Substitutions in a minibinder against an MgtE intracellular domain protein

A histidine marks the target site, sitting just after a proline and a serine where a loop turns into a helix. Nearby runs a second helix, rich in glycine and basic residues. The target is a magnesium transporter MgtE intracellular domain-containing protein from Thioalkalivibrio, possibly a single domain of it, and the binder is a helical miniprotein of 77 residues.

Target sequence: MDTVQDFHTGAEFRGESAVPGVHWADMRPDPAVAGIQGALEAGQLAAARMRFLKLTERAQAEVLQALDPATLARLADRLPSHGLAQACEHLAESERRDVLGALPGGKRHGVRVILDHRARLA

Starting binder: SIEAAIREAHERLMEVAGDDAAARALIERAEANARLREKLIDLLDDVEHLQREGTFDRPVIQEFMRAFLEGELADAQ

In silico complex, binder last:
């Protein structure tokens, strides 16, 4: 009598899985991204920070844009603002804006001050 | 220690930024919030780094500190 509702749970099957951008979830992750994400999922914040800091600035920038916003926020909360700014300088303006938008408020505003000042010096 | 970190943060903020209502508010909250104390220590490390770079004068350092502190206060709401 009540079993029909269990088979109707496909309501969230609104085709979002067919969106081209979603299919990237099936791709193998970049090893640096996977290592940092795995450390964060295990609660190993110091390990995640160390893995990130060992990367070149250009690789750091790539990691920052590859992480989902929630993971990015958790990682960035444990990184120095000056280091985040240096990595963000390797990003195109739209990518930089997206990364900054995901940061916690103190980091977001502080990193922006650093970036704005360095841009004025250039 | 907690008290040492708060005292150092207060002294350094007075040296660099001067009296700032957002800084005082955040320091008061840090007395009861260990994560916020960690953020204050990290902020001071950032300030020291920026000072060593030599291209950030005092007003820009103050702007950075204020922006960070105000951003933290806004997130708490």
């Amino acid at each position: 009598m009540d079993t029909v509702q269990d088979f109707h749970t496909g309501a969230e099957f609104r085709g979002e899985s067919a969106v081209p951008g979603v299919h990237w979830a099936d791709m193998r992750p970049d090893p640096a991204v996977a290592g940092i994400q795995g450390a964060l999922e295990a609660g190993q914040l110091a390990a995640a920070r160390m893995r990130f800091l060992k990367l070149t600035e250009r690789a750091q920038a790539e990691v920052l844009q590859a992480l989902d916003p929630a993971t990015l926020a958790r990682l960035a909360d444990r990184l120095p603002s000056h280091g985040l700014a240096q990595a963000c300088e390797h990003l195109a303006e739209s990518e930089r804006r997206d990364v900054l938008g995901a940061l916690p408020g103190g980091k977001r505003h502080g990193v922006r001050v650093i970036l704005d000042h360095r841009a004025r010096l250039a | 220690s907690i008290e040492a970190a708060i005292r150092e943060a207060h002294e350094r903020l007075m040296e660099v930024a001067g009296d700032d209502a957002a800084a005082r508010a955040l320091i008061e909250r840090a007395e009861a919030n260990a994560r916020l104390r960690e953020k204050l220590i990290d902020l001071l490390d950032d300030v020291e780094h920026l000072q060593r770079e030599g291209t950030f004068d005092r007003p820009v350092i103050q702007e950075f500190m204020r922006a960070f502190l105000e951003g933290e206060l806004a997130d708490a709401q």

At the start, binder helix 3 runs past target D77, R78, P80, S81 and H82, while the following loop and helix 4 lie along the target helix spanning G105 to L121. All structures and outcomes here come from a structural model and are plausible predictions that no experiment has checked. Every substitution is in the binder, and each mutant is made from and compared with the working design, the best one so far.

1. F56→L. Predicted affinity falls sharply. From the binder's loop, F56 rests against target I114, H117 and R118, whereas leucine reaches only H117. Binder R35 also loses its hydrogen bond to the backbone of target D77. Leucine is still hydrophobic, so the likely shortfall is the breadth of the aromatic ring.

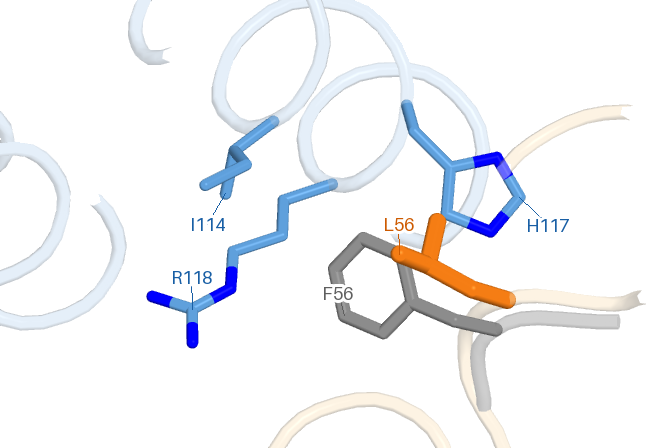
F56→L beside target I114, H117 and R118, with the old side chain in gray, the new one in orange and target residues in blue. In every panel, a dashed line is a polar contact in that particular model; a bond that most other predictions lack is treated as absent in the text.

2. E53→Q. Predicted binding is essentially unchanged. E53, on binder helix 3, forms a salt bridge with target R118, and the neutral glutamine only grazes R118 and target Q86. The charge pair appears to add little in this design, perhaps because water competes for both partners. The substitution is not kept.

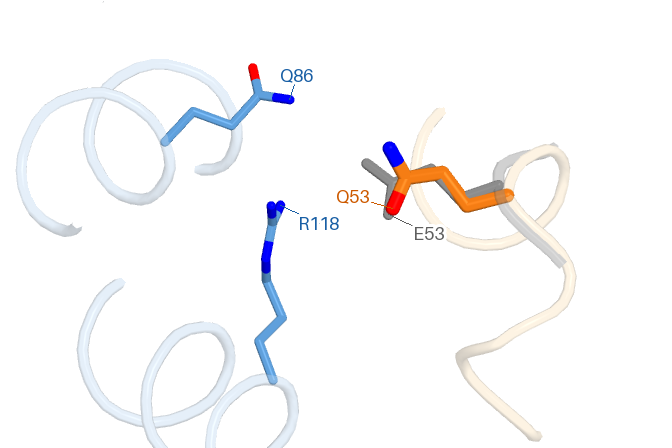
E53→Q with target Q86 and R118.

3. E53→D. By the model, this mutant is about as likely to bind as the working design. Aspartate keeps the charge but is one carbon shorter, and it gives up the bridge to target R118 without finding another lasting partner. The starting sequence tolerates this and remains the working design.

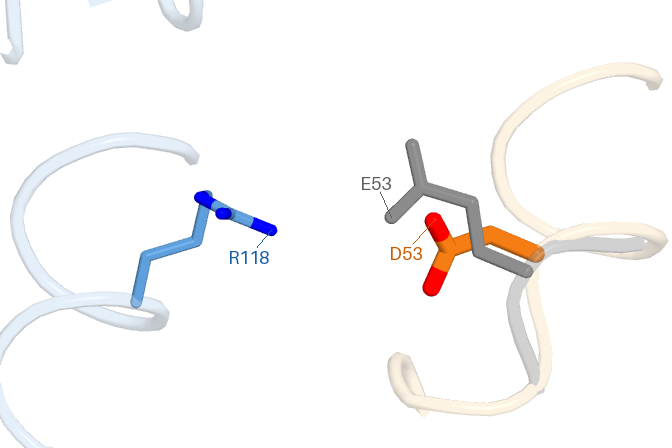
E53→D with target R118.

4. A25→E + D42→E + V60→I. Predicted binding is improved. On binder helix 3, D42 has no stable partner, but the longer E42 reaches target K107 and forms a salt bridge. I60 on helix 4 lies against target H117 as valine does, and position 25 on helix 2 stays out of the interface. The hydrogen bond to the backbone of target D77 passes from binder R35 to K39. R35 is no longer close to the like charge of target R78, though K39 now sits near target K107. The new bridge and the bulkier isoleucine are both plausible contributors, but neither is tested alone. All three substitutions enter the working design.

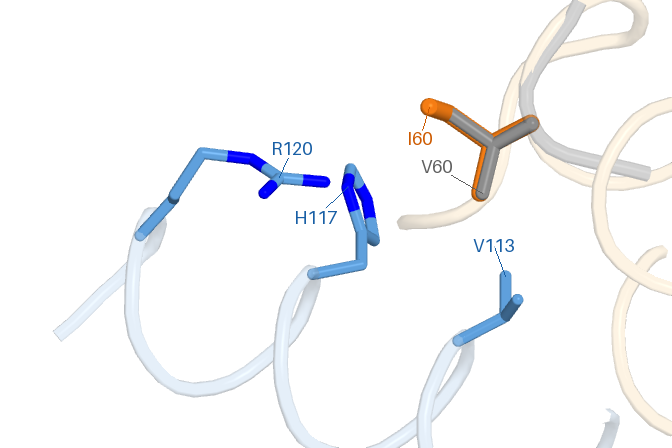
V60→I with target V113, H117 and R120.

5. R35→Y + H49→E + L50→A. The result is a large predicted loss. Tyrosine replaces the salt bridge to target D77 with a glancing contact, and glutamate at 49 no longer rests on target H82. Alanine at 50 touches H82, but the leucine's contact with target I114 is gone. The bridges from binder E42 and E53 to target K107 and R118 also break, which suggests that helix 3 sits differently as a whole. The loss cannot be assigned to any one substitution.

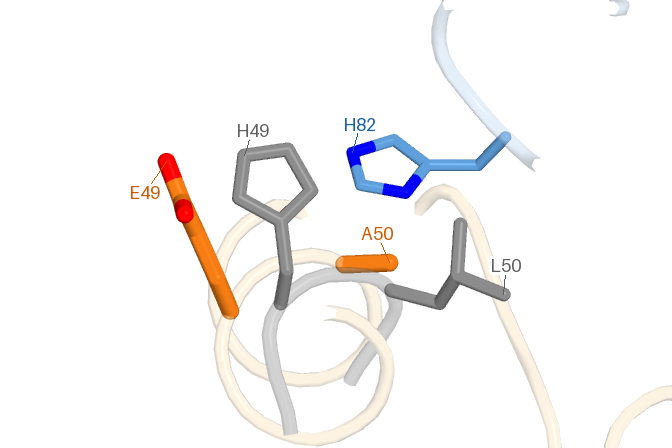
L50→A and H49→E near target H82, with the old binder laid onto the new pose.

6. E38→T + D46→S + L50→A. Predicted binding is reduced. Binder D46 nestles against target P80 and S81 and hydrogen-bonds to the backbone and side chains of S81 and H82, whereas serine merely brushes S81. Threonine at 38 loses the salt bridge to target R78, and alanine at 50 loses target I114. Binder R35 also gives up its bridge to target D77, and binder K39 its hydrogen bond to that residue's backbone. Contacts thin out all along helix 3, so the cost may be shared.

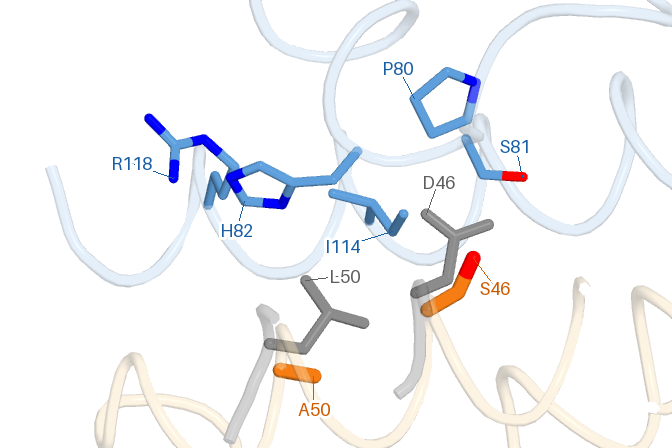
D46→S and L50→A with target P80, S81, H82, I114 and R118.

7. D46→N + F56→Q + G71→A. The model finds this mutant far less likely to bind. It cannot place the binder reliably, so only the old contacts offer clues. Asparagine removes the charge facing target S81 and H82, and glutamine removes the ring lying on target I114, H117 and R118. Alanine adds bulk where binder G71 skims target G105, G106 and H109. Any of these could contribute.

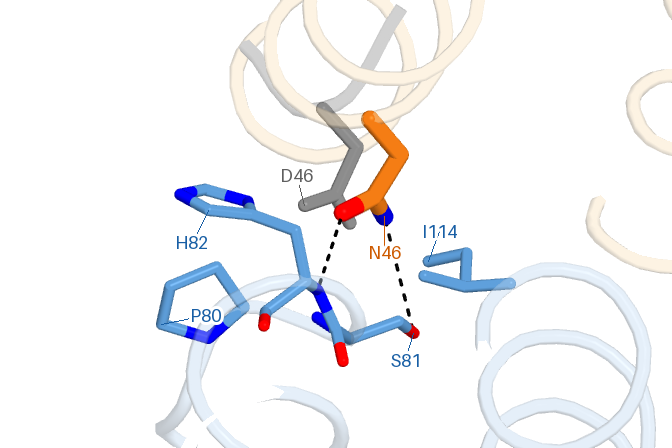
D46→N with target P80, S81, H82 and I114.

8. D46→L. Predicted affinity falls steeply. No dependable binding arrangement emerges, and here a single substitution is responsible. Target S81 and H82 begin a helix, where backbone NH groups typically lack partners and the helix dipole favors a negative charge. Aspartate suits such a spot, while leucine, though similar in shape, has a side chain that accepts no hydrogen bonds. Binder D46 probably anchors the interface by capping this helix end.

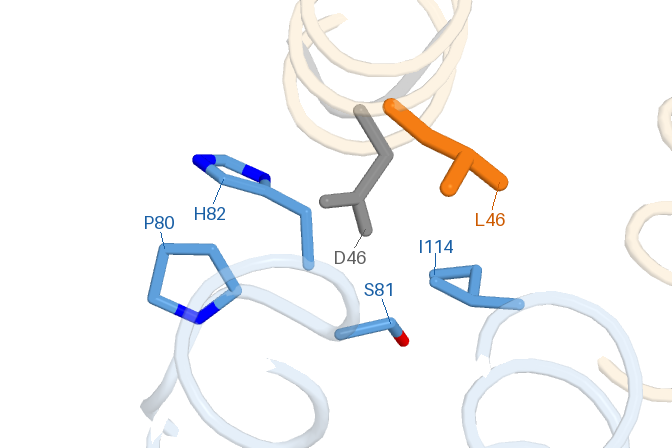
D46→L with target P80, S81, H82 and I114.

9. D46→S + T55→Q + F64→S. Predicted binding is greatly reduced, and the binder's position is left uncertain. In the working design, T55 touches target L121 and hydrogen-bonds through its backbone to target H117, while F64 covers target S81, G110 and I114. The other mutant carrying D46→S, in trial 6, fares less badly. This hints that the changes at 55 or 64 add to the damage, though the companion substitutions differ.

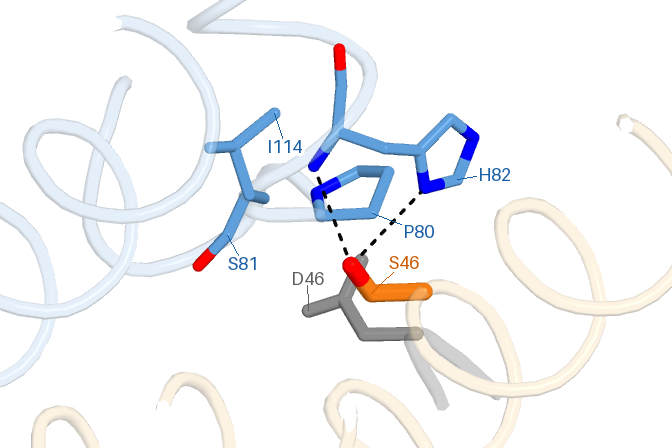
D46→S with target P80, S81, H82 and I114.

10. H49→S + F56→I + A67→I. A large predicted loss follows, with no trustworthy complex to inspect. The original residues meet target H82, the target patch around H117, and target H109, respectively. Losing the ring at 56 would fit trial 1, and isoleucine may be too bulky where binder A67 lies close to the target helix. These effects cannot be separated from each other or from the serine's.

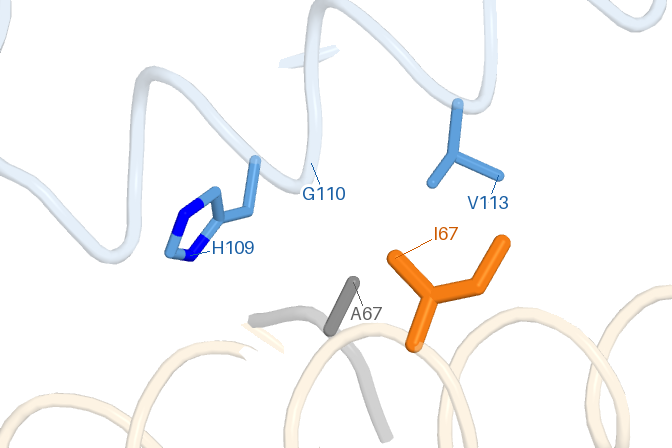
A67→I with target H109, G110 and V113.

11. E38→D + E42→N + F64→T. Predicted affinity drops a long way. Aspartate at 38 keeps the salt bridge to target R78. Asparagine at 42 trades the bridge to target K107 for hydrogen bonds to target R49 and the R78 backbone, plus contact with L79 and P80. Threonine at 64 touches target V113 but leaves S81, G110 and I114. Binder D45 gains a hydrogen bond to target H82, while binder D46 and K39 lose theirs to the target's S81 side chain and D77 backbone. The new polar contacts apparently cannot make up for what is removed.

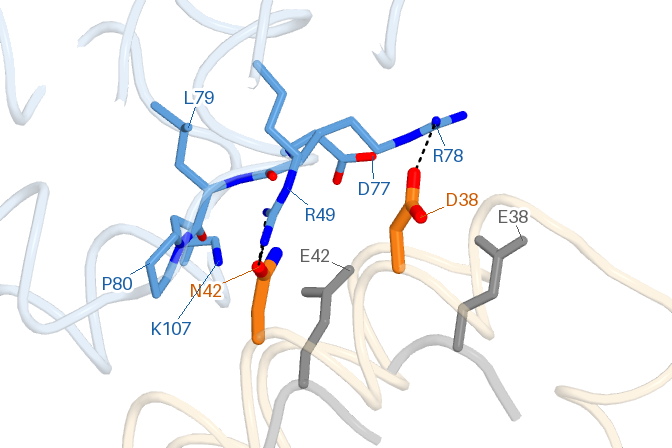
E42→N and E38→D with target R49, D77, R78, L79, P80 and K107.

12. E11→D. Predicted affinity rises. Position 11 lies on binder helix 1, and neither residue makes lasting contact with the target. Elsewhere, binder K39 is no longer near the like charge of target K107, but binder R35 and E38 lose their salt bridges to target D77 and R78. The contacts do not clearly explain the gain. D11 is carried into the working design.

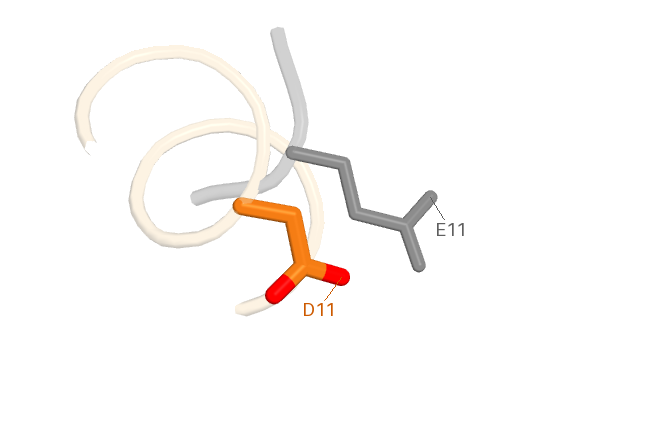
E11→D, with no target residue near enough to be drawn.

13. E72→N. The model shows no real change in predicted binding. E72, on binder helix 4, lies against target G106 and near the like charge of target D77. Asparagine removes that repulsion but hardly reaches G106, and binder F68 also slips off G106. Relief of charge and loss of packing may cancel out. The working design keeps E72.

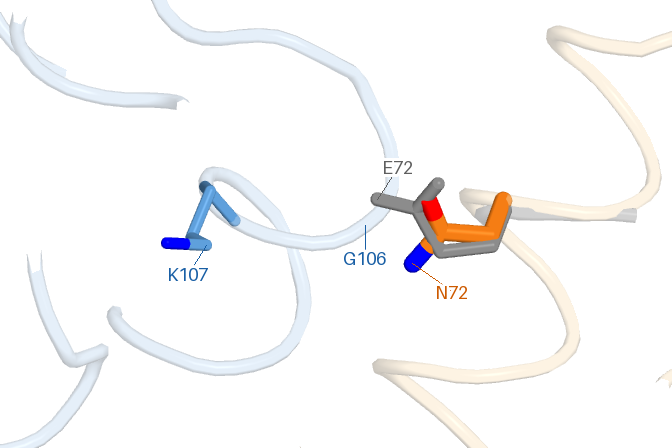
E72→N with target G106 and K107.

14. F68→N. Predicted binding is strongly reduced. The ring of F68, on binder helix 4, lies over target G106 and K107, whereas asparagine makes only faint contact with these and with target S81 and G110. Binder E42 loses its bridge to K107, although binder R35 regains its bridge to target D77. Glycine leaves a flat stretch of helix exposed, which a broad ring probably covers much better than a small amide.

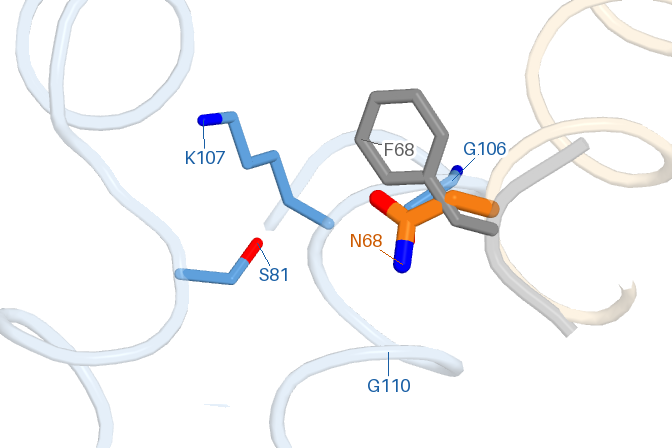
F68→N with target S81, G106, K107 and G110.

15. E53→D. This time the mutant is less likely to bind, by the model. The salt bridge to target R118 dwindles to a marginal contact, binder H49 loses a hydrogen bond to target H82, and binder K39 again approaches target K107. The same substitution is neutral in trial 3, so the value of glutamate's reach seems to depend on the rest of the design. The H49 hydrogen bond, absent from the starting complex, may be part of the difference.

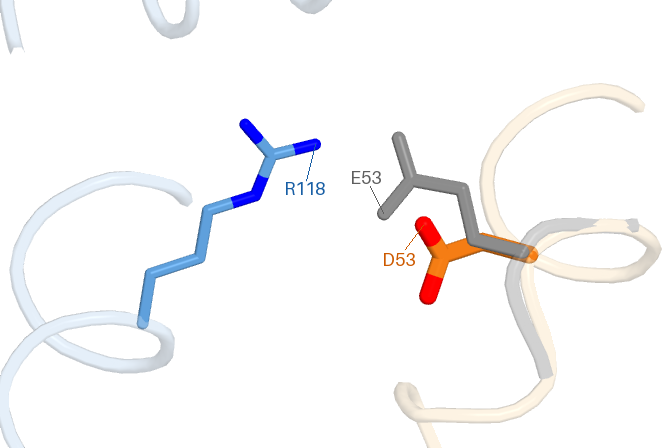
E53→D with target R118.

16. F64→N. There is a predicted loss. On binder helix 4, F64 spans target S81, G110 and I114, touching both helices of the site. Asparagine instead hydrogen-bonds to the backbone of G110, and binder D46 loses its hydrogen bond to the side chain of target H82. A polar bond seems a poor exchange for the ring's packing, consistent with the mutants carrying serine or threonine here.

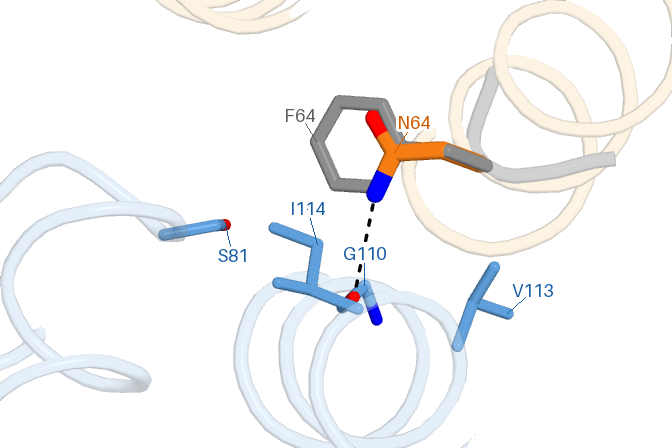
F64→N with target S81, G110, V113 and I114.

17. I60→E. Predicted affinity falls markedly. Glutamate still lies against target H117 and even adds a hydrogen bond to it, so the contacts alone do not account for the result. Since valine and isoleucine both serve at this position, one possible reason is the cost of partly burying a charge.

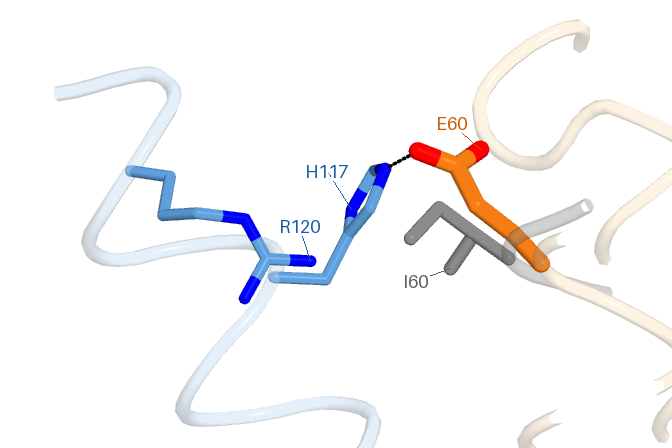
I60→E with target H117 and R120.

The best design overall is the mutant from trial 12, which carries E11→D + A25→E + D42→E + V60→I. Its predicted binding is far better than that of the starting binder, and the model is confident of its interface.

Final binder: SIEAAIREAHDRLMEVAGDDAAARELIERAEANARLREKLIELLDDVEHLQREGTFDRPIIQEFMRAFLEGELADAQ

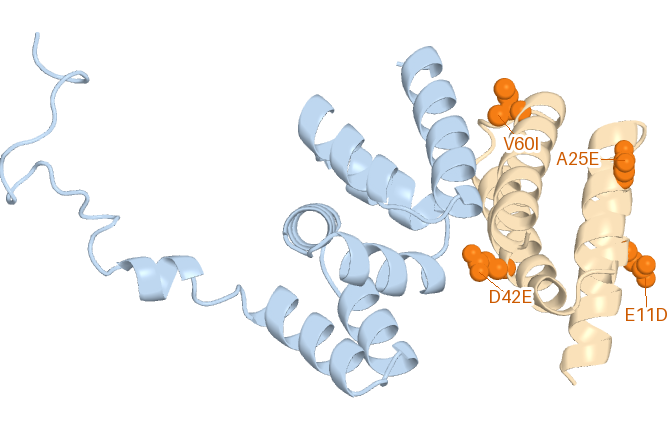
The whole final complex, with the target in pale blue, the binder in pale orange and the side chains that differ from the start as orange spheres.

The predictions favor a binder that pairs a polar anchor with aromatic packing. The anchor is an aspartate at binder position 46, facing the helix start at target S81 and H82. The packing comes from phenylalanines at 56, against target I114 and H117, at 64, across target S81, G110 and I114, and at 68, over target G106 and K107. A lone substitution at each of these positions reduces predicted binding. Position 60, beside target H117, appears to need a nonpolar side chain such as isoleucine.

Around this core, the favored design has glutamates at 42 and 53, long enough to reach target K107 and R118, although E42 is never tested alone and E53 matters in only one background. It also keeps H49 on target H82, L50 on target I114 and a small A67 on target H109, each varied only in combination. The salt bridges from binder R35 and E38 appear dispensable, position 72 tolerates asparagine, and D11 helps for no evident reason. The predictions argue against replacing the aspartate anchor, shrinking the aromatic residues or placing an acid at 60, even when the new side chain brings a hydrogen bond of its own.